Scientist: The target is a helix-turn-helix domain-containing protein from Ligilactobacillus ruminis: MLNLNELKAERIRRGYSVEGLAQKMGHRKDWIYRRESGQATLGAYEFIEICQAMGCTEEETFSLFARLSHNWDKKGEDNLIHQ

The starting antibody Fv, with heavy (HC) and light (LC) chains each numbered sequentially, is: VH: QVQLQESGPGLVKPSETLSLTCTVSGGSISGVELFWGWIRQPPGKGLEWIGSIFYSGFADYNPSLKSRVTISVDTSKNQFSLKMNSMTAADTAVYYCARAIFRDTDSPSGSGYRPLDYWGQGTLVTVSS VL: QSALTQPPSVSGAPGQRVAISCTGSSADVLSRNPVHWYQQLPRTAPKLLIYGNSNRPSGVPDRFSGSQSGTSASLVITGLQPEDEADYFCQSFDRESFIAVFGTGTKVTVL

The predicted pose of the binder on its target:
Amino acid sequence: MLNLNELKAERIRRGYSVEGLAQKMGHRKDWIYRRESGQATLGAYEFIEICQAMGCTEEETFSLFARLSHNWDKKGEDNLIHQ
Amino acid sequence: QVQLQESGPGLVKPSETLSLTCTVSGGSISGVELFWGWIRQPPGKGLEWIGSIFYSGFADYNPSLKSRVTISVDTSKNQFSLKMNSMTAADTAVYYCARAIFRDTDSPSGSGYRPLDYWGQGTLVTVSS
Amino acid sequence: QSALTQPPSVSGAPGQRVAISCTGSSADVLSRNPVHWYQQLPRTAPKLLIYGNSNRPSGVPDRFSGSQSGTSASLVITGLQPEDEADYFCQSFDRESFIAVFGTGTKVTVL
Repeated sequence: MLNLNELKAERIRRGYSVEGLAQKMGHRKDWIYRRESGQATLGAYEFIEICQAMGCTEEETFSLFARLSHNWDKKGEDNLIHQ
Repeated sequence: QVQLQESGPGLVKPSETLSLTCTVSGGSISGVELFWGWIRQPPGKGLEWIGSIFYSGFADYNPSLKSRVTISVDTSKNQFSLKMNSMTAADTAVYYCARAIFRDTDSPSGSGYRPLDYWGQGTLVTVSS
Repeated sequence: QSALTQPPSVSGAPGQRVAISCTGSSADVLSRNPVHWYQQLPRTAPKLLIYGNSNRPSGVPDRFSGSQSGTSASLVITGLQPEDEADYFCQSFDRESFIAVFGTGTKVTVL
């Protein structure tokens, strides 16, 4: 299970509002909210599409995926992200 | 009600490493919309951003300082820290820790806001032989 | 990693209006990123004064206002008071390096 707080944190780190990122992708802002919250499944293509919209390089995309995966083992501080 | 307080030595010898800690009280360091920053100000001069950290440990650095700066976080102590290697007289400054909070925005650019809403009082670090 | 440019100083008599400019070296810095303003009273830490170009935090008097247009942002102080004598810094975000960028600072003197 992925740590979706890292996905939200990367959007915030890059300075995108939910509205701004969603519009850049041609989606409504709920599309972003649901994938950041885990209410909708974050598939591999959707993750790559989000990273491309944020201007991530290939290296940055792999690094972000590692953050989503690696933070799974952190102490219970991130347990609220699991569905 | 959030308060930040810098602590560490006020005097550092040339070529040695500065180590500072920021203790956060009145709120948790583990906020997903929060970034924790270090800023410095040489006496009588302007503000220079050093870098920031997210509570999971991911950090960003000012490119001009990146080769000698490490920022870290200890969520169990509600603290984050700065290490800066190879100190010189040019590094003499007041060092501040601060909280950046993401705020949603209706900006036409689609950008959110990340103001620094809480600052520590600052600590003077002098580099002197 | 260019600083935002501000005039080194401005001055005014009590009751007057002063304006402080904040100019980016690149249109993308200010046109794509909100500007925040900080007041630094003598021997104190900076304090958030204006965020998101024009929003005042609670407790900031309405004589302080901010705006942004093109590559420039402005902080305006109306009804200038002696306690407004301070250094003022603008701050934005560099999307290339993902760091905060501060302005060069402006000293406001009350005559």

Colleague: Every structure and outcome here comes from comparing computed models, not from measurement.

Scientist: HC Phe58 rests against target Arg13 and Arg67. Is it true that changing HC phenylalanine 58 to asparagine would leave binding unaffected?

Colleague: Yes, predicted binding is essentially unaffected, so the parent sequence, our best so far, stays. Asparagine only grazes target Glu10, Arg13 and Arg67, suggesting the ring is dispensable.

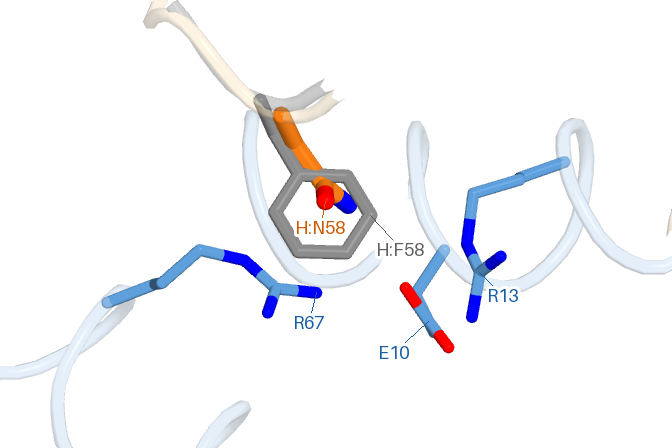
HC phenylalanine 58 to asparagine, with the old side chain gray, the new one orange, and target Glu10, Arg13 and Arg67 blue. Throughout, dashed lines are the polar contacts of just the one model drawn; the text counts only contacts that most of the models share.

Scientist: Take HC glutamate 33 to tyrosine, phenylalanine 54 to histidine and serine 111 to leucine. Glu33 salt-bridges target Lys8 and touches Ile12, Phe54 meets target Ala9, and Ser111 skims target Gly15 and Ser17. Is binding unchanged?

Colleague: No, predicted binding goes down. Tyrosine hydrogen-bonds to target Lys8, histidine has no stable contact, and leucine reaches target Tyr16. Losing the charge pair or the packing may hurt, but the swaps aren't separated.

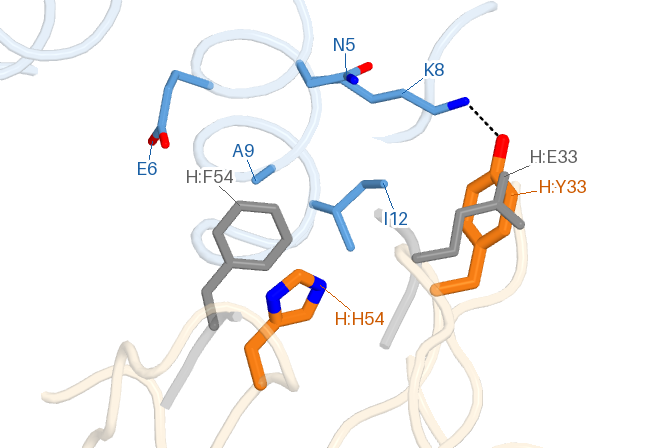
HC glutamate 33 to tyrosine and phenylalanine 54 to histidine, with target Lys8, Ala9 and Ile12.

Scientist: HC Pro115 has no lasting target contact. Would the HC proline 115 to isoleucine variant bind better or worse than the parent sequence?

Colleague: Better, by prediction, and it is carried forward. Isoleucine makes no lasting contact either, but HC Arg114 gains a hydrogen bond to the target's Ile12 backbone. Removing proline's constraint may let the loop settle differently.

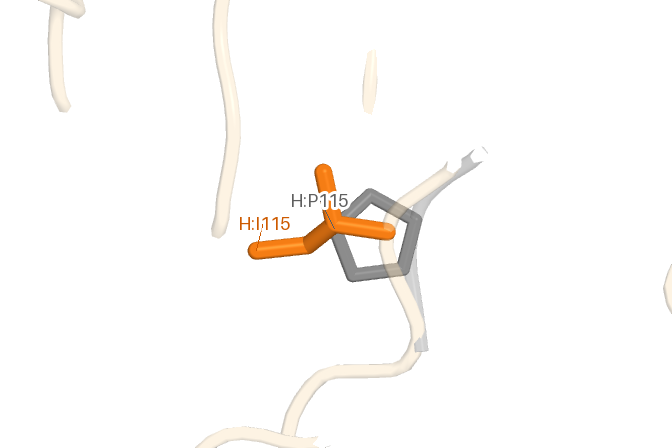
HC proline 115 to isoleucine, with no target residue near enough to draw.

Scientist: Consider HC phenylalanine 54 to serine, phenylalanine 102 to valine and serine 111 to asparagine. Phe54 touches target Ala9, Phe102 covers target Ile12 and Gly15, and Ser111 makes only glancing contact. Is recognition compromised?

Colleague: Yes, modelled recognition is compromised. Serine loses target Ala9, valine keeps only target Ile12, and asparagine merely brushes target Tyr16 and Ser17. Shrinking two rings probably buries less nonpolar surface.

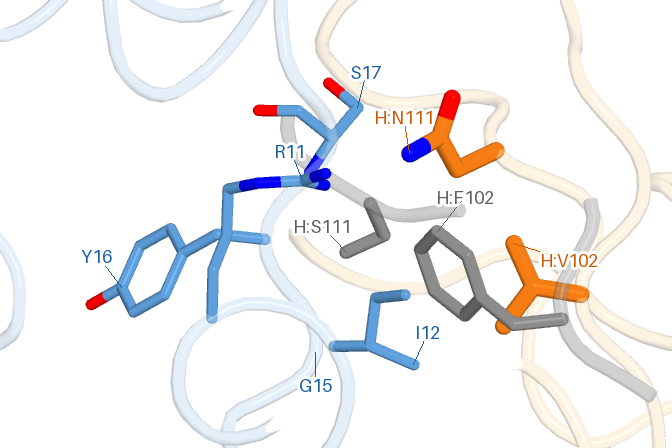
HC phenylalanine 102 to valine and serine 111 to asparagine, with target Ile12, Gly15, Tyr16 and Ser17.

Scientist: Now HC phenylalanine 35 to leucine, serine 56 to glutamate and aspartate 60 to isoleucine. Phe35 contacts target Ile12 and Arg13, Ser56 hydrogen-bonds to target Glu6, and Asp60 salt-bridges target Arg13. Would this variant improve our hit?

Colleague: No, it's a predicted setback. Leucine and isoleucine both touch target Arg13, but the salt bridge is gone. Glutamate bonds to target Asn3 while sitting near Glu6, so repulsion between the acids may add to the cost.

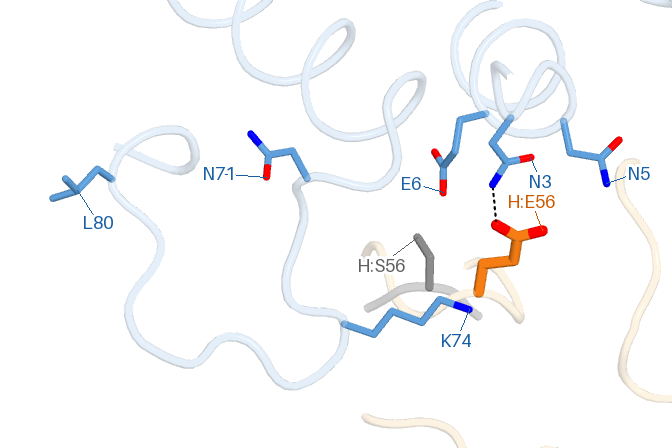
HC serine 56 to glutamate, with target Asn3, Asn5 and Glu6.

Scientist: HC Arg114 hydrogen-bonds to the target backbone at Ile12 and Arg13. Does HC arginine 114 to tryptophan strengthen or weaken the complex?

Colleague: It weakens the modelled complex. Tryptophan loses both bonds and hardly reaches target Ile12. The end of this helix likely suits a well-placed hydrogen-bond donor more than bulk.

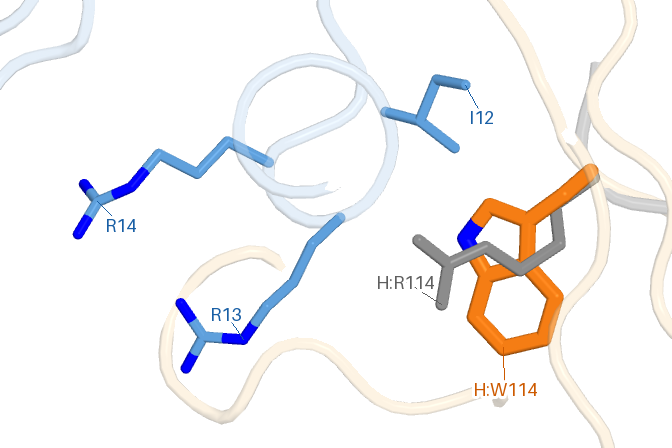
HC arginine 114 to tryptophan, with target Ile12, Arg13 and Arg14.

Scientist: Take HC phenylalanine 58 to leucine, serine 111 to phenylalanine and arginine 114 to histidine. Phe58 lies against target Arg13 and Arg67, Ser111 skims target Gly15 and Ser17, and Arg114 makes those two backbone bonds. Would binding be unaffected?

Colleague: No, it is expected to rise, and all three swaps enter the parent sequence. Leucine retains both arginine contacts, histidine keeps the bond to target Ile12, and phenylalanine covers target Gly15 and Tyr16. Glycine leaves room for a flat ring against the backbone, a plausible gain that isn't isolated here.

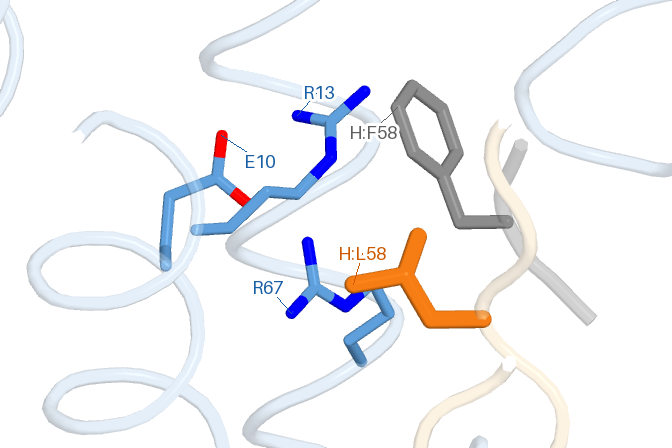
HC phenylalanine 58 to leucine, with target Glu10, Arg13 and Arg67.

Scientist: Next, HC aspartate 104 to glutamate, phenylalanine 111 to proline and histidine 114 to arginine. Asp104 salt-bridges target Arg11 and contacts Ser17 and Val18, Phe111 covers target Gly15 and Tyr16, and His114 bonds to target Ile12. Does this leave binding unchanged?

Colleague: No, computed binding goes down. Glutamate preserves aspartate's contacts and arginine regains the target's Arg13 backbone, but proline only grazes target Gly15 and Ser17. The missing ring is the likeliest cause.

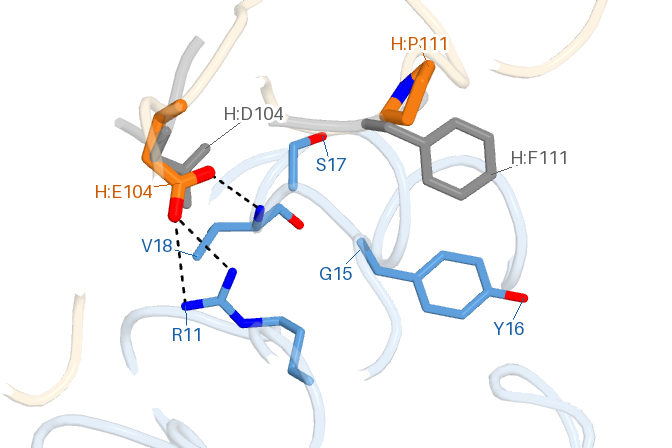
HC aspartate 104 to glutamate and phenylalanine 111 to proline, with target Arg11, Gly15, Tyr16 and Val18.

Scientist: HC Phe54 leans on target Ala9. Would the HC phenylalanine 54 to isoleucine variant bind better or worse?

Colleague: Neither; the prediction is about the same, and the parent sequence stays. Isoleucine scarcely reaches target Ala9, but HC Val32 picks up that contact, perhaps compensating.

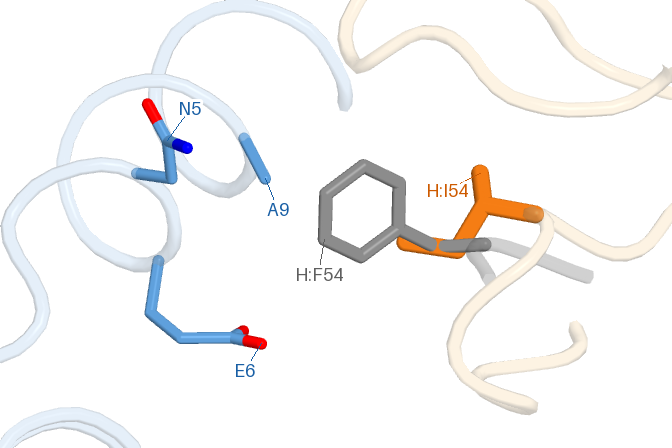
HC phenylalanine 54 to isoleucine, with target Asn5, Glu6 and Ala9.

Scientist: Consider HC phenylalanine 35 to leucine, HC aspartate 104 to glutamate and LC phenylalanine 93 to tyrosine. Phe35 contacts target Ile12 and Arg13, Asp104 holds target Arg11, Ser17 and Val18, and Phe93 brushes target Arg13 and Arg14. Does this compromise recognition?

Colleague: No, predicted recognition improves, making this the parent sequence. Tyrosine hydrogen-bonds to the target's Arg13 backbone, and glutamate keeps target Arg11 and Val18. Leucine makes little contact, while HC Phe54 spreads onto target Ile12 and Arg13. The added hydroxyl may explain the gain, though it never appears as a lone swap.

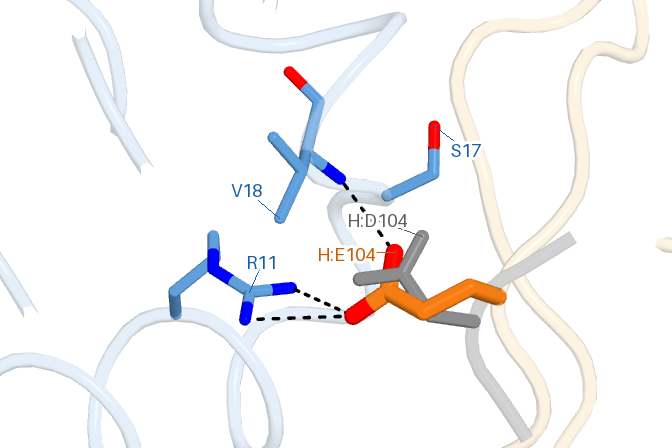
HC aspartate 104 to glutamate, with target Arg11, Ser17 and Val18.

Scientist: Now HC glycine 110 to alanine, HC glycine 112 to proline and LC arginine 95 to lysine. The glycines bond backbone to backbone with target Ser17 and Gly15, respectively, and Arg95 rests on target Arg14. Is the complex strengthened or weakened?

Colleague: Greatly weakened, in the prediction. Alanine loses stable contact, and lysine only skims the target. Proline presses against target Gly15 through Ser17 but has no amide hydrogen to donate. Both backbone pairings disappear, probably the main damage.

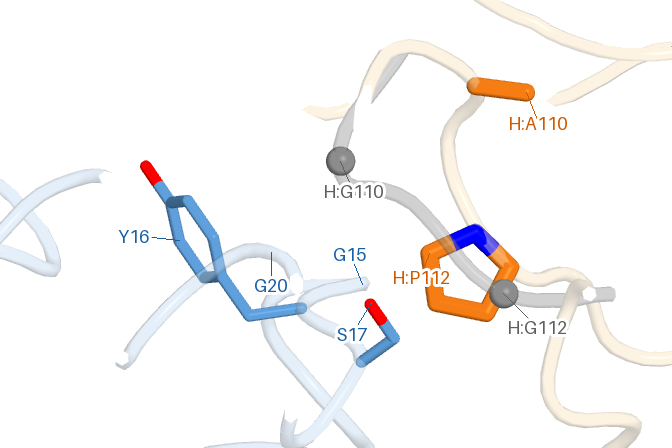
HC glycine 112 to proline and glycine 110 to alanine, with target Gly15, Tyr16 and Ser17.

Scientist: Take HC glutamate 104 to aspartate, threonine 105 to isoleucine and phenylalanine 111 to tyrosine. Glu104 holds target Arg11 and Val18, Thr105 grazes target Ser17 and Glu19, and Phe111 covers target Gly15 and Tyr16. Would switching improve our hit?

Colleague: No, it's a large predicted setback. Aspartate touches only target Ser17, isoleucine finds no steady partner, and tyrosine keeps only target Tyr16. Losing the salt bridge to target Arg11 may matter, but aspartate makes it in earlier variants, so length alone can't explain this.

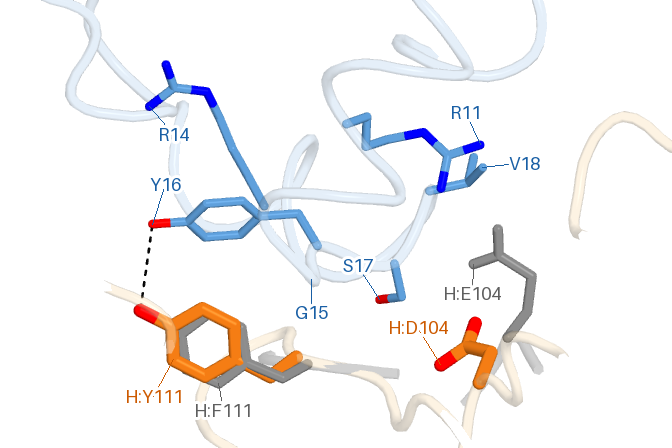
HC glutamate 104 to aspartate and phenylalanine 111 to tyrosine, with target Arg11, Gly15, Tyr16 and Ser17.

Scientist: Next, HC tyrosine 55 to tryptophan, HC aspartate 60 to serine and LC arginine 95 to lysine. Tyr55 brushes target Asn5, Asp60 salt-bridges target Arg13, and Arg95 meets target Arg14. Is it true that binding would be unaffected?

Colleague: No, predicted binding drops sharply, and the antibody shifts on the target. Tryptophan lies along target Asn5, Lys8, Ala9 and Ile12, serine offers target Arg13 only a hydrogen bond, and lysine makes faint contact. The extra packing apparently can't offset the shift and the lost charge pair.

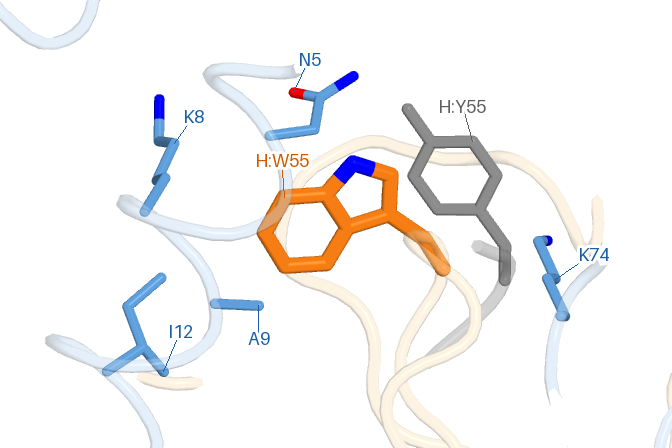
HC tyrosine 55 to tryptophan, with the old binder overlaid on the new pose beside target Asn5, Lys8, Ala9 and Ile12.

Scientist: Consider HC leucine 35 to alanine, phenylalanine 54 to asparagine and leucine 58 to isoleucine. Leu35 grazes target Ile12, Phe54 spans target Ala9, Ile12 and Arg13, and Leu58 meets target Arg13 and Arg67. Is binding unchanged?

Colleague: Yes, modelled binding is about the same, so the parent sequence stays. Alanine and asparagine make little or no contact, while isoleucine keeps both target arginines. HC Tyr55 settles onto target Asn5 and Ala9, and HC Ser56 bonds to target Arg67, possibly compensating.

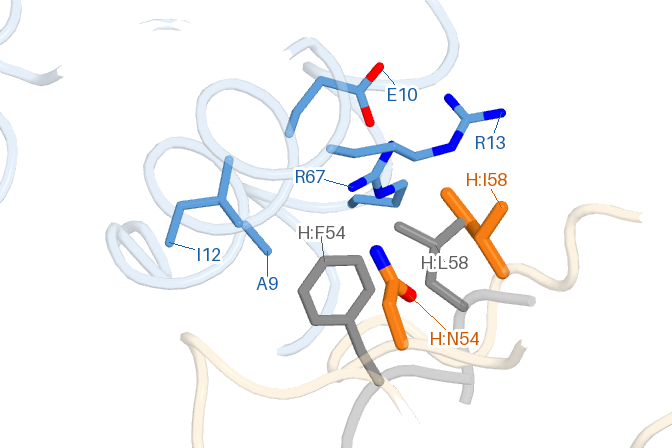
HC leucine 58 to isoleucine and phenylalanine 54 to asparagine, with target Ala9, Ile12, Arg13 and Arg67.

Scientist: Now HC tyrosine 55 to valine, HC phenylalanine 111 to leucine and LC tyrosine 93 to phenylalanine. Tyr55 skims target Asn5, Phe111 covers target Gly15 and Tyr16, and Tyr93 bonds to the target's Arg13 backbone. Better or worse?

Colleague: Predicted to be worse than the parent sequence. Valine has no stable contact, leucine keeps only target Tyr16, and phenylalanine touches target Arg14 without the backbone bond. The missing hydroxyl and lost cover over target Gly15 could both contribute.

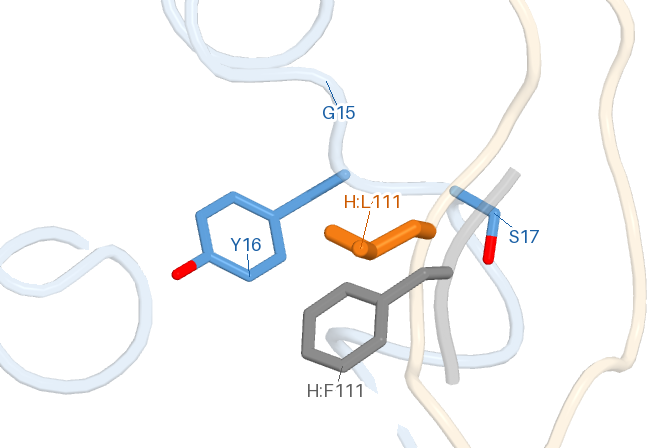
HC phenylalanine 111 to leucine, with target Gly15, Tyr16 and Ser17.

Scientist: Which design comes out best overall?

Colleague: The one carrying HC Leu35, Leu58, Glu104, Phe111, His114 and Ile115 with LC Tyr93. Its interface is confidently modelled, and it is predicted to bind far better than the start: VH: QVQLQESGPGLVKPSETLSLTCTVSGGSISGVELLWGWIRQPPGKGLEWIGSIFYSGLADYNPSLKSRVTISVDTSKNQFSLKMNSMTAADTAVYYCARAIFRETDSPSGFGYHILDYWGQGTLVTVSS VL: QSALTQPPSVSGAPGQRVAISCTGSSADVLSRNPVHWYQQLPRTAPKLLIYGNSNRPSGVPDRFSGSQSGTSASLVITGLQPEDEADYFCQSYDRESFIAVFGTGTKVTVL

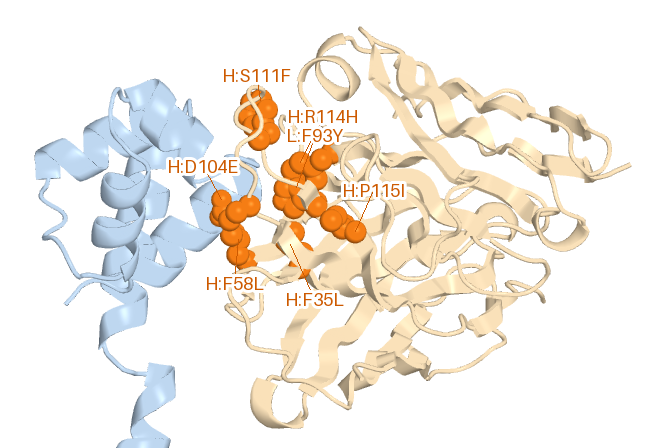
The final complex, with the target pale blue, the binder pale orange and side chains that differ from the start as orange spheres.

Scientist: What does this target want from a binder?

Colleague: The predictions favor hydrogen bonds to the target backbone from Ile12 to Val18, where a helix ends and a loop follows. That suggests glycines at HC 110 and 112, histidine or arginine at HC 114, and tyrosine at LC 93. They also favor HC Phe102 and Phe111 covering target Ile12, Gly15 and Tyr16, and acids at HC 60 and 104 facing target Arg13 and Arg11. Most of this is inferred from grouped swaps, whereas HC Ile115 helps on its own, apparently indirectly.

HC 35, 54 and 58 can tolerate smaller side chains. The models disfavor tryptophan at HC 114 and, less certainly, proline at HC 111 or 112, an acid beside target Glu6, lysine at LC 95, and bulk at HC 55 that may displace the antibody.